Substitutions in a nanobody against an RNA polymerase domain

The target is a bacterial protein containing the RNA polymerase alpha subunit C-terminal domain.

Target sequence: MEAKNTTSPFGKLGNPAQRALANAGITTLQQLSTFTEKEILKLHGMGKASLPILRSALEQVGLAFAG

Starting nanobody, numbered sequentially like the target: EVQLVESGGGLVQAGGSLRLSCAASGFTVSSNHMTWYRQAPGKEREWVAAIDTDGRTRYADSVKGRFTISRDNSKNTVYLQMNSLKPEDTAVYYCNVELEGRPPPEGLYWGQGTQVTVSS

The predicted pose of the binder on its target:
Amino acid sequence: MEAKNTTSPFGKLGNPAQRALANAGITTLQQLSTFTEKEILKLHGMGKASLPILRSALEQVGLAFAG
Amino acid sequence: EVQLVESGGGLVQAGGSLRLSCAASGFTVSSNHMTWYRQAPGKEREWVAAIDTDGRTRYADSVKGRFTISRDNSKNTVYLQMNSLKPEDTAVYYCNVELEGRPPPEGLYWGQGTQVTVSS
């Protein structure tokens, strides 16, 4: 059984949004902070409902989307 | 053991240049995504520039064409060359790394910051 301890740093995202970030090579909050919300929404499978989740995850570590 | 030390900040007139340094220890800069952020009084910390493990760079729109991030792997140091400085660039500048294998906040490291003040 694979370990269940792989917690997404991005919060509770649906599978399409998780795949969108993985396919873009975005695996950390630091990397995420180098993209604007508009750039993230352009990723295939990324919906607007994911933005509040991602924004909250960034804020918890003192980060934000790029301007 | 992980340390990031920023230096090179100061007071400069608009149109001038500064070069910031971020000396790293406890990890290898070339093996990690390295990032510069800045924070002005009363504002949120904002991303400025990033360099990835392949040497690819990204910049915030507000600094594109004026700032250049680079690194010197032999000195384990990241740089931010800031040209054509504007009063709006006034902030404390931080470098940052997020180390592999640790989720935030545990893998997220910040330097102490270096003040940049741009006068008109």

All structures and binding effects here are computational predictions, with no experimental measurement behind them.

What does H33L/T57I do to the starting nanobody, our first baseline?

Prediction: It binds worse. In CDR1, L33 keeps the backbone hydrogen bond to target Q30 and packs against Q30 and Q31, but cannot make histidine's hydrogen bond to Q31. That loss may be the cost, although T57I in CDR2, which makes no steady contact, could contribute.

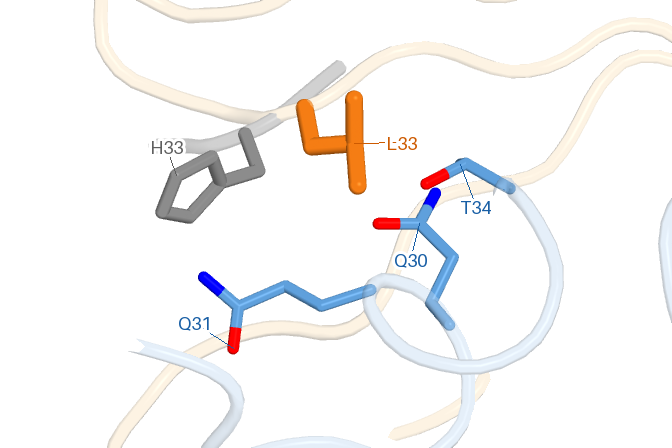
H33L beside target Q30, Q31 and T34, with the old side chain gray, the new one orange and target residues blue. Here and below, any dashes link polar atoms that lie close in one sampled model; the text counts only contacts that most of the models share.

How does R58K/N96L compare with the same baseline?

Prediction: The modelled interface improves, and both substitutions carry forward. In CDR2, K58 keeps arginine's salt bridge to target E39 and hydrogen bond to the T34 backbone. In CDR3, L96 trades a side-chain hydrogen bond to target Q30 for packing on Q30 and L63, suggesting that a nonpolar side chain suits this spot.

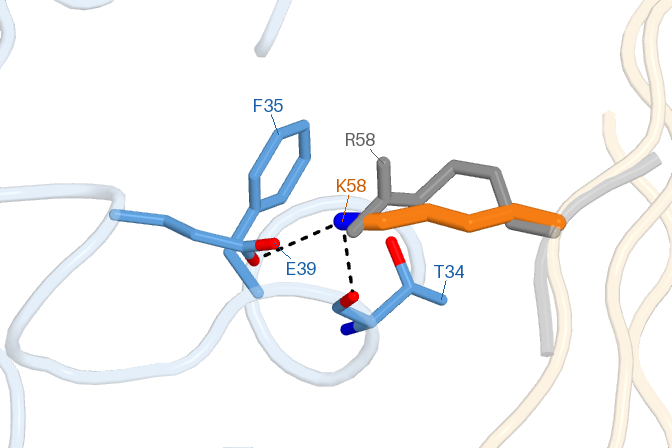
R58K with target T34, F35 and E39.

What follows from H33L/A50R/K58R?

Prediction: The calculation strongly favors it, making it the baseline. In CDR2, A50 hardly reaches target T34, whereas the longer R50 packs against it and forms a hydrogen bond. L33 again gives up the hydrogen bond to target Q31, and R58 lacks the E39 salt bridge here, so R50 is the likeliest source of the gain, though it is not tested alone.

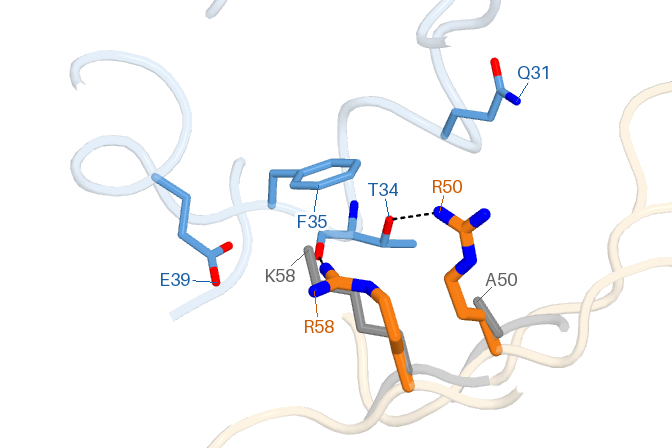
K58R and A50R with target Q31, T34, F35 and E39.

Where does L33F/V97A/P105S take us?

Prediction: It is expected to reduce affinity sharply. F33 still lies against target Q31, but the backbone hydrogen bonds from binder positions 33, 96 and 98 to target Q30 all disappear. V97 and P105 in CDR3 only graze the target, so any effect of replacing them may come through loop shape.

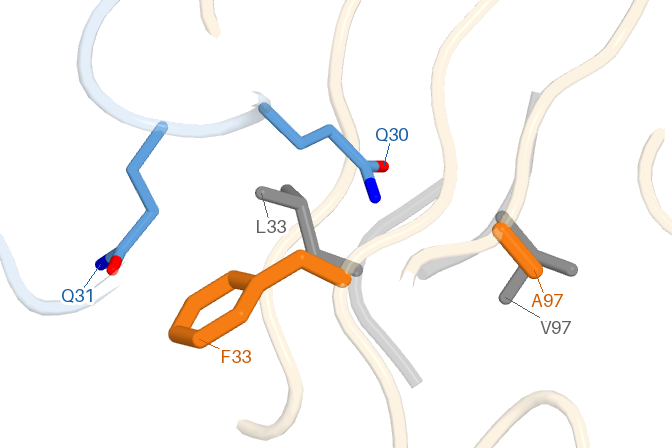
L33F and V97A near target Q30 and Q31.

And L96N/E100A/P104S, all in CDR3?

Prediction: This is computed to be highly unfavorable. N96 regains its side-chain hydrogen bond to target Q30 at the expense of packing. P104 rests on target P9 and L29, a nonpolar patch that the small, polar serine scarcely reaches. Position 100 has no steady contact either way.

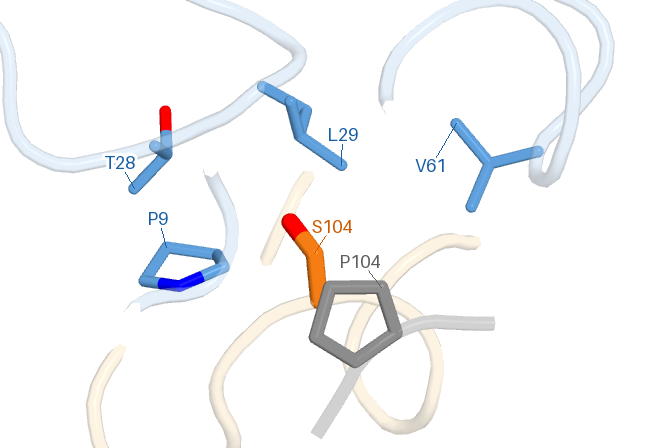
P104S with target P9, T28, L29 and V61.

What if the combination is R50A/L96N/P104S?

Prediction: Again the design binds much worse. The same packing is lost, along with R50's hold on target T34. In both rounds binder E98 also loses its backbone hydrogen bond to target Q30. The shared L96N/P104S pair is therefore suspect, but its members cannot be separated.

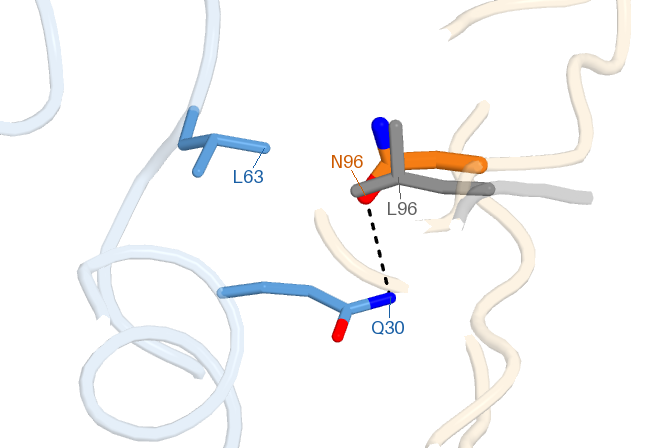
L96N beside target Q30 and L63.

How does L33W/R58K/G101Y fare?

Prediction: It is expected to enhance affinity and becomes the baseline. W33 keeps the backbone hydrogen bond to target Q30, and its broad ring spans Q31 and F35. K58 restores the salt bridge to target E39. Y101 in CDR3 makes no steady contact, but its neighbor E100 now hydrogen bonds to target T27 and packs on T28, perhaps because replacing glycine restrains the loop.

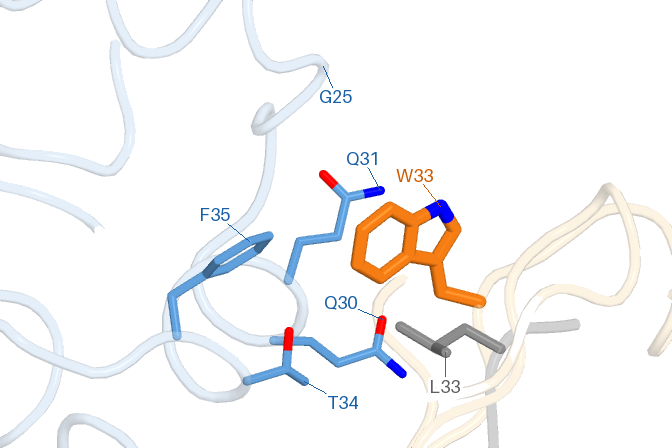
L33W among target G25, Q30, Q31, T34 and F35.

What should we expect of K58Q/E98I/R102L?

Prediction: The calculation strongly disfavors it and finds no reliable binding pose. In the baseline, E98 in CDR3 hydrogen bonds to the backbone of target L29 and Q30, which an isoleucine side chain cannot do. Glutamine at 58 lacks the charge to pair with target E39, while R102 only brushes target N5. The first two losses are plausible causes.

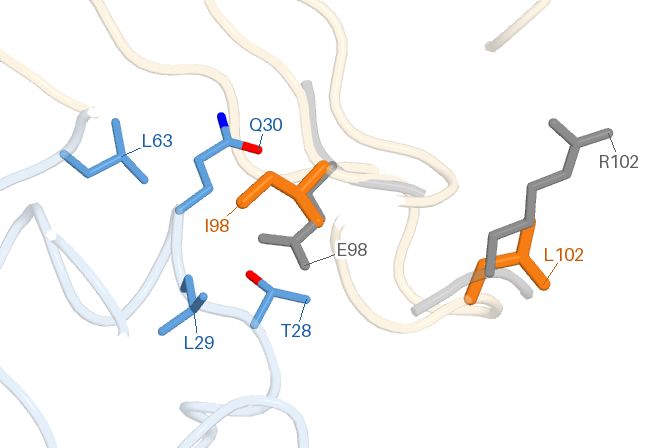
E98I and R102L with target T28, L29, Q30 and L63.

Suppose we make K58R/E98Q?

Prediction: The modelled interface deteriorates greatly. Yet both new residues keep their predecessors' contacts, and only binder E100's packing on target T28 is lost. The contacts do not explain so large a drop. Since R58 has already served in a baseline, the missing negative charge at 98 is a reasonable guess.

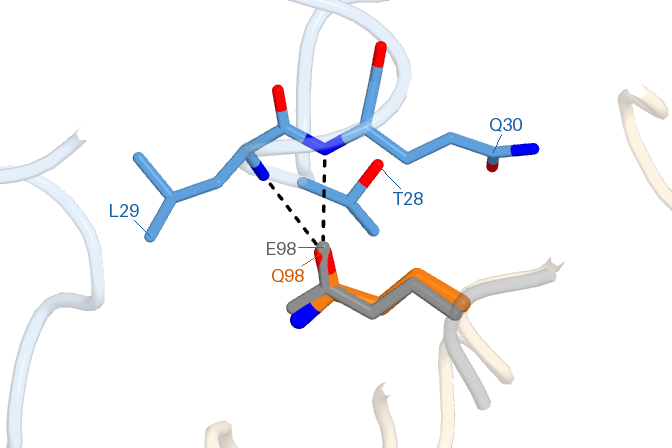
E98Q with target T28, L29 and Q30.

What about K58F/L108I?

Prediction: The pair is computed to be very unfavorable. F58 has no steady contact, forfeiting both the salt bridge to target E39 and the hydrogen bond to the T34 backbone. In CDR3, I108 packs on target V61 as leucine does, which points toward position 58, although binder Y37, L96 and E98 also lose contacts.

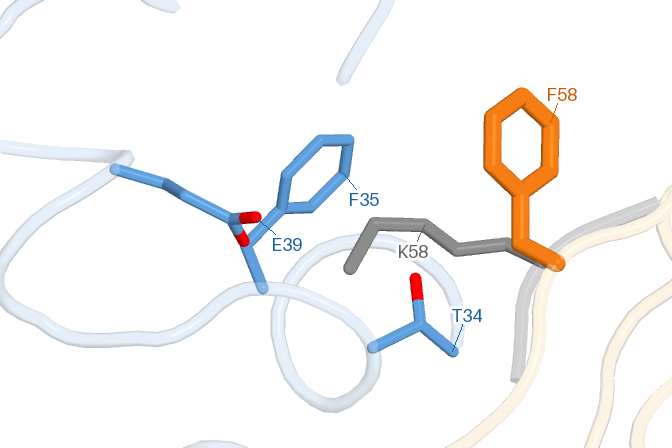
K58F with target T34, F35 and E39.

How does the baseline respond to K58T/P103S/L108F?

Prediction: It binds far worse. F108 extends its packing from target V61 to L29 and L63, but the short, neutral T58 loses touch with T34 and E39, and S103 gives up proline's packing on target N5. The added hydrophobic contact apparently cannot offset these losses.

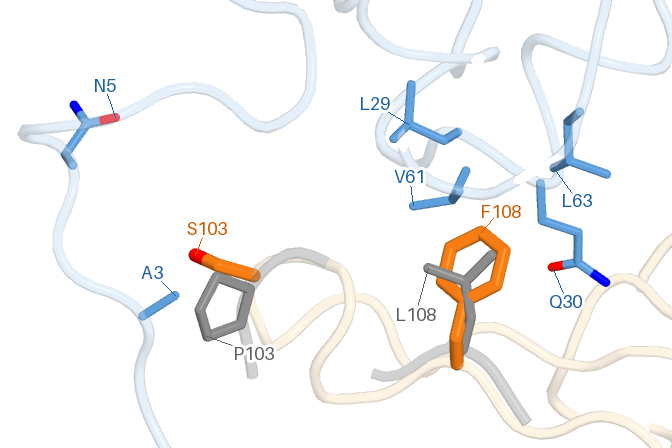
L108F and P103S with target A3, N5, L29, Q30, V61 and L63.

What happens with K58D/R102S/P104T?

Prediction: It is heavily disfavored, with no dependable pose to inspect. Aspartate at 58 would put a negative charge near target E39, likely turning attraction into repulsion. Threonine also replaces the proline ring that sits on target P9 and L29, and the part played by R102S is unclear.

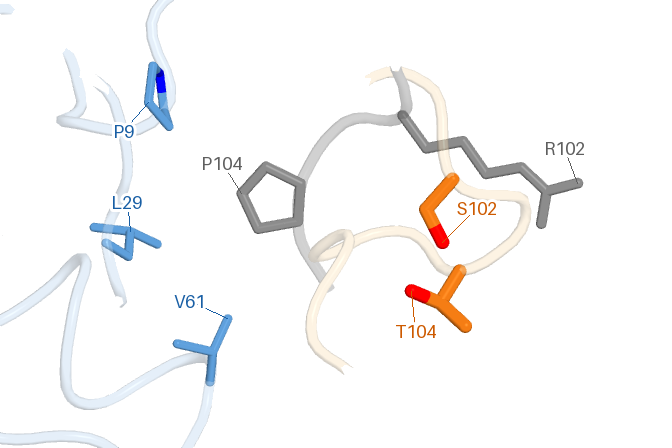
P104T and R102S, laid onto the baseline pose, with target P9, L29 and V61.

What does L96F/Y101F bring?

Prediction: It is expected to reduce affinity. F96 makes the same contacts as leucine with target Q30 and L63, and position 101 stays off the target. Framework Y37 loses its packing on target S33, so the ring may crowd its surroundings, but the contacts offer no firm explanation.

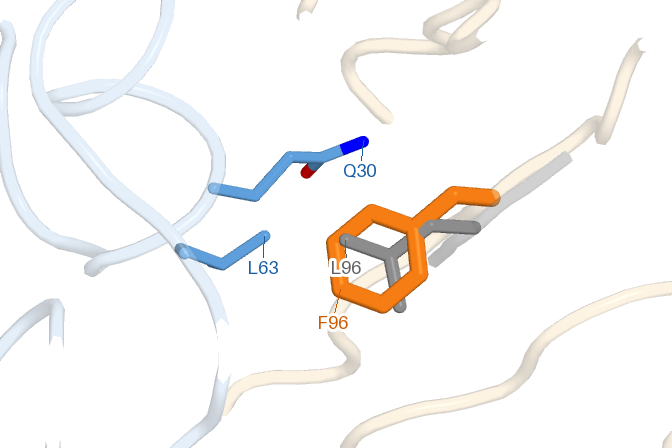
L96F beside target Q30 and L63.

How would you judge L96Y/E98D/P104R?

Prediction: The modelled interface deteriorates markedly. Y96 preserves leucine's contacts. D98 keeps the charge but is one carbon shorter, and it loses the hydrogen bonds to target L29 and Q30 and the packing on T28, so reach appears to matter. R104 leaves the nonpolar patch of target P9 and L29.

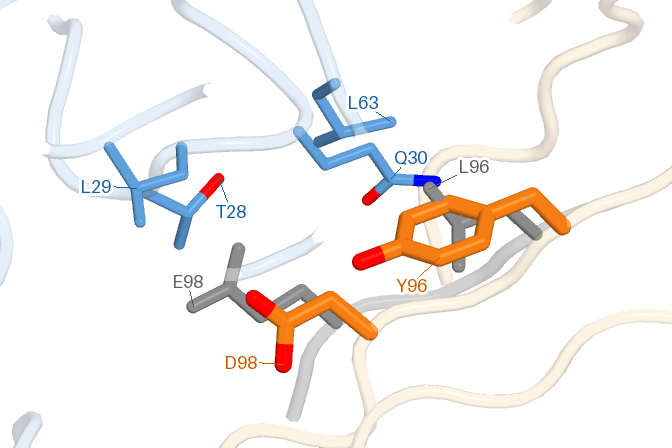
E98D and L96Y with target T28, L29, Q30 and L63.

What is the effect of V97K/P105N/L108F?

Prediction: The calculation strongly disfavors it, and the pose shifts. K97 gains a backbone hydrogen bond to target Q30 while binder W33 loses its own, and L96 stops packing on Q30 and L63. F108 still meets target V61, which N105 no longer grazes. Changes at the edge of the interface may thus unsettle its center.

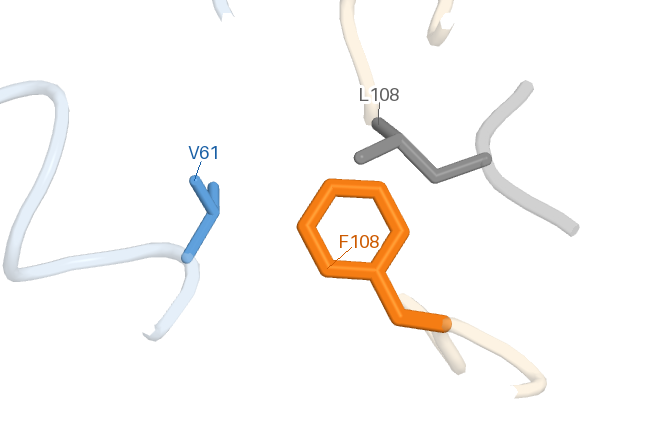
L108F near target V61, with the old binder laid onto the new pose.

And if we try W33L/L96N/L108Q?

Prediction: Binding is computed to be far worse, and no trustworthy pose emerges. The substitutions remove the ring spanning target Q31 and F35 and put polar amides where leucines meet target L63 and V61. The combined loss of nonpolar packing is a likely reason.

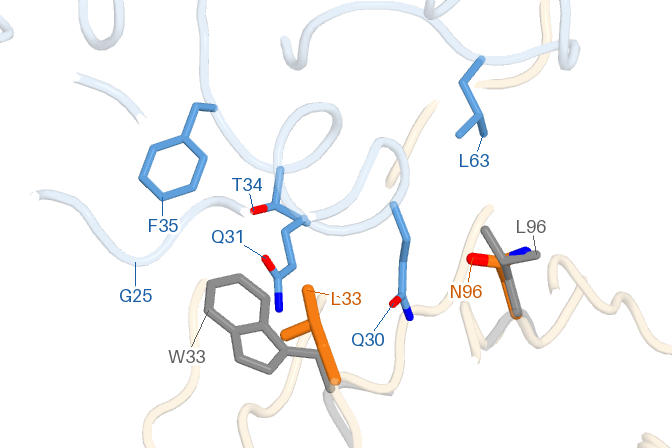
W33L and L96N, laid onto the baseline pose, with target G25, Q30, Q31, T34, F35 and L63.

What comes of R50L/Y101W/R102Q?

Prediction: It is expected to reduce affinity greatly. L50 packs on target T34 just as R50 does in this baseline, and neither W101 nor Q102 has a steady contact. Binder W33 loses its packing on target F35, so R50 might help position that ring, but the contacts explain little of the drop.

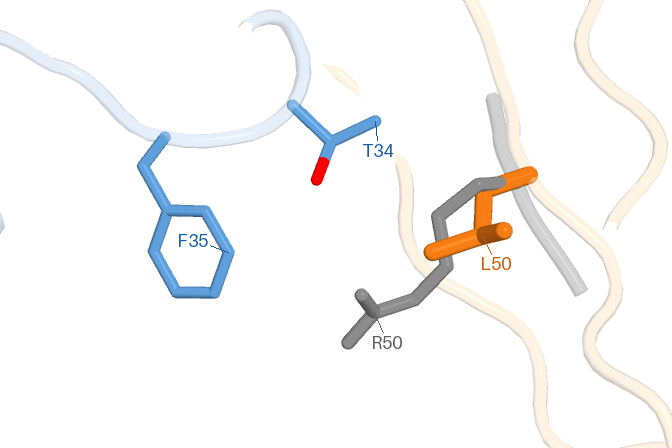
R50L with target T34 and F35.

The best design is the baseline set by L33W/R58K/G101Y. It differs from the start by H33W/A50R/R58K/N96L/G101Y and is predicted to bind far better, with a confidently modelled interface.

Its sequence: EVQLVESGGGLVQAGGSLRLSCAASGFTVSSNWMTWYRQAPGKEREWVARIDTDGRTKYADSVKGRFTISRDNSKNTVYLQMNSLKPEDTAVYYCLVELEYRPPPEGLYWGQGTQVTVSS

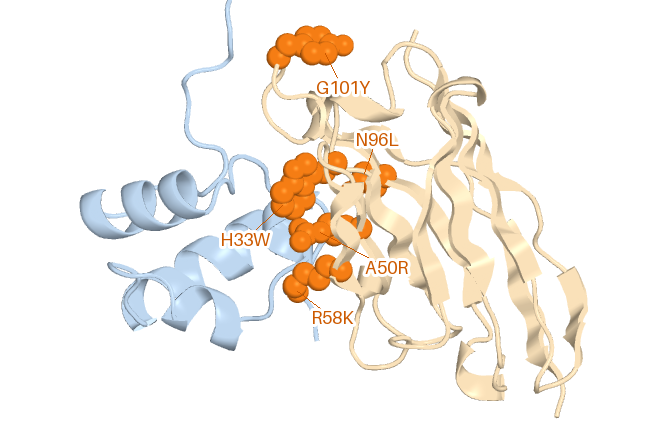
The final complex, with the target pale blue, the binder pale orange and the side chains that differ from the start as orange spheres.

What, then, does this target want? The predictions favor a binder built around target Q30, held by backbone hydrogen bonds from W33, L96 and E98 and a hydrogen bond from binder T35. They favor glutamate at 98 to reach the target backbone, leucine at 96 against target L63, and tryptophan at 33 across target Q31 and F35. In CDR2 they favor arginine at 50 against target T34 and a long, positive side chain at 58, lysine in the best design, to pair with target E39.

Around this core, binder P104 covers target P9 and L29, P103 meets N5, L108 meets V61, and E100 bonds to T27. Framework Y37, W47 and W110, never varied, add aromatic packing on target S33, T34, L63 and A66.

The predictions disfavor designs with a neutral or acidic residue at 58, a shorter or uncharged one at 98, a polar or aromatic one at 96, or replacements for the CDR3 prolines. Because every round combines substitutions, these preferences for single positions remain inferences.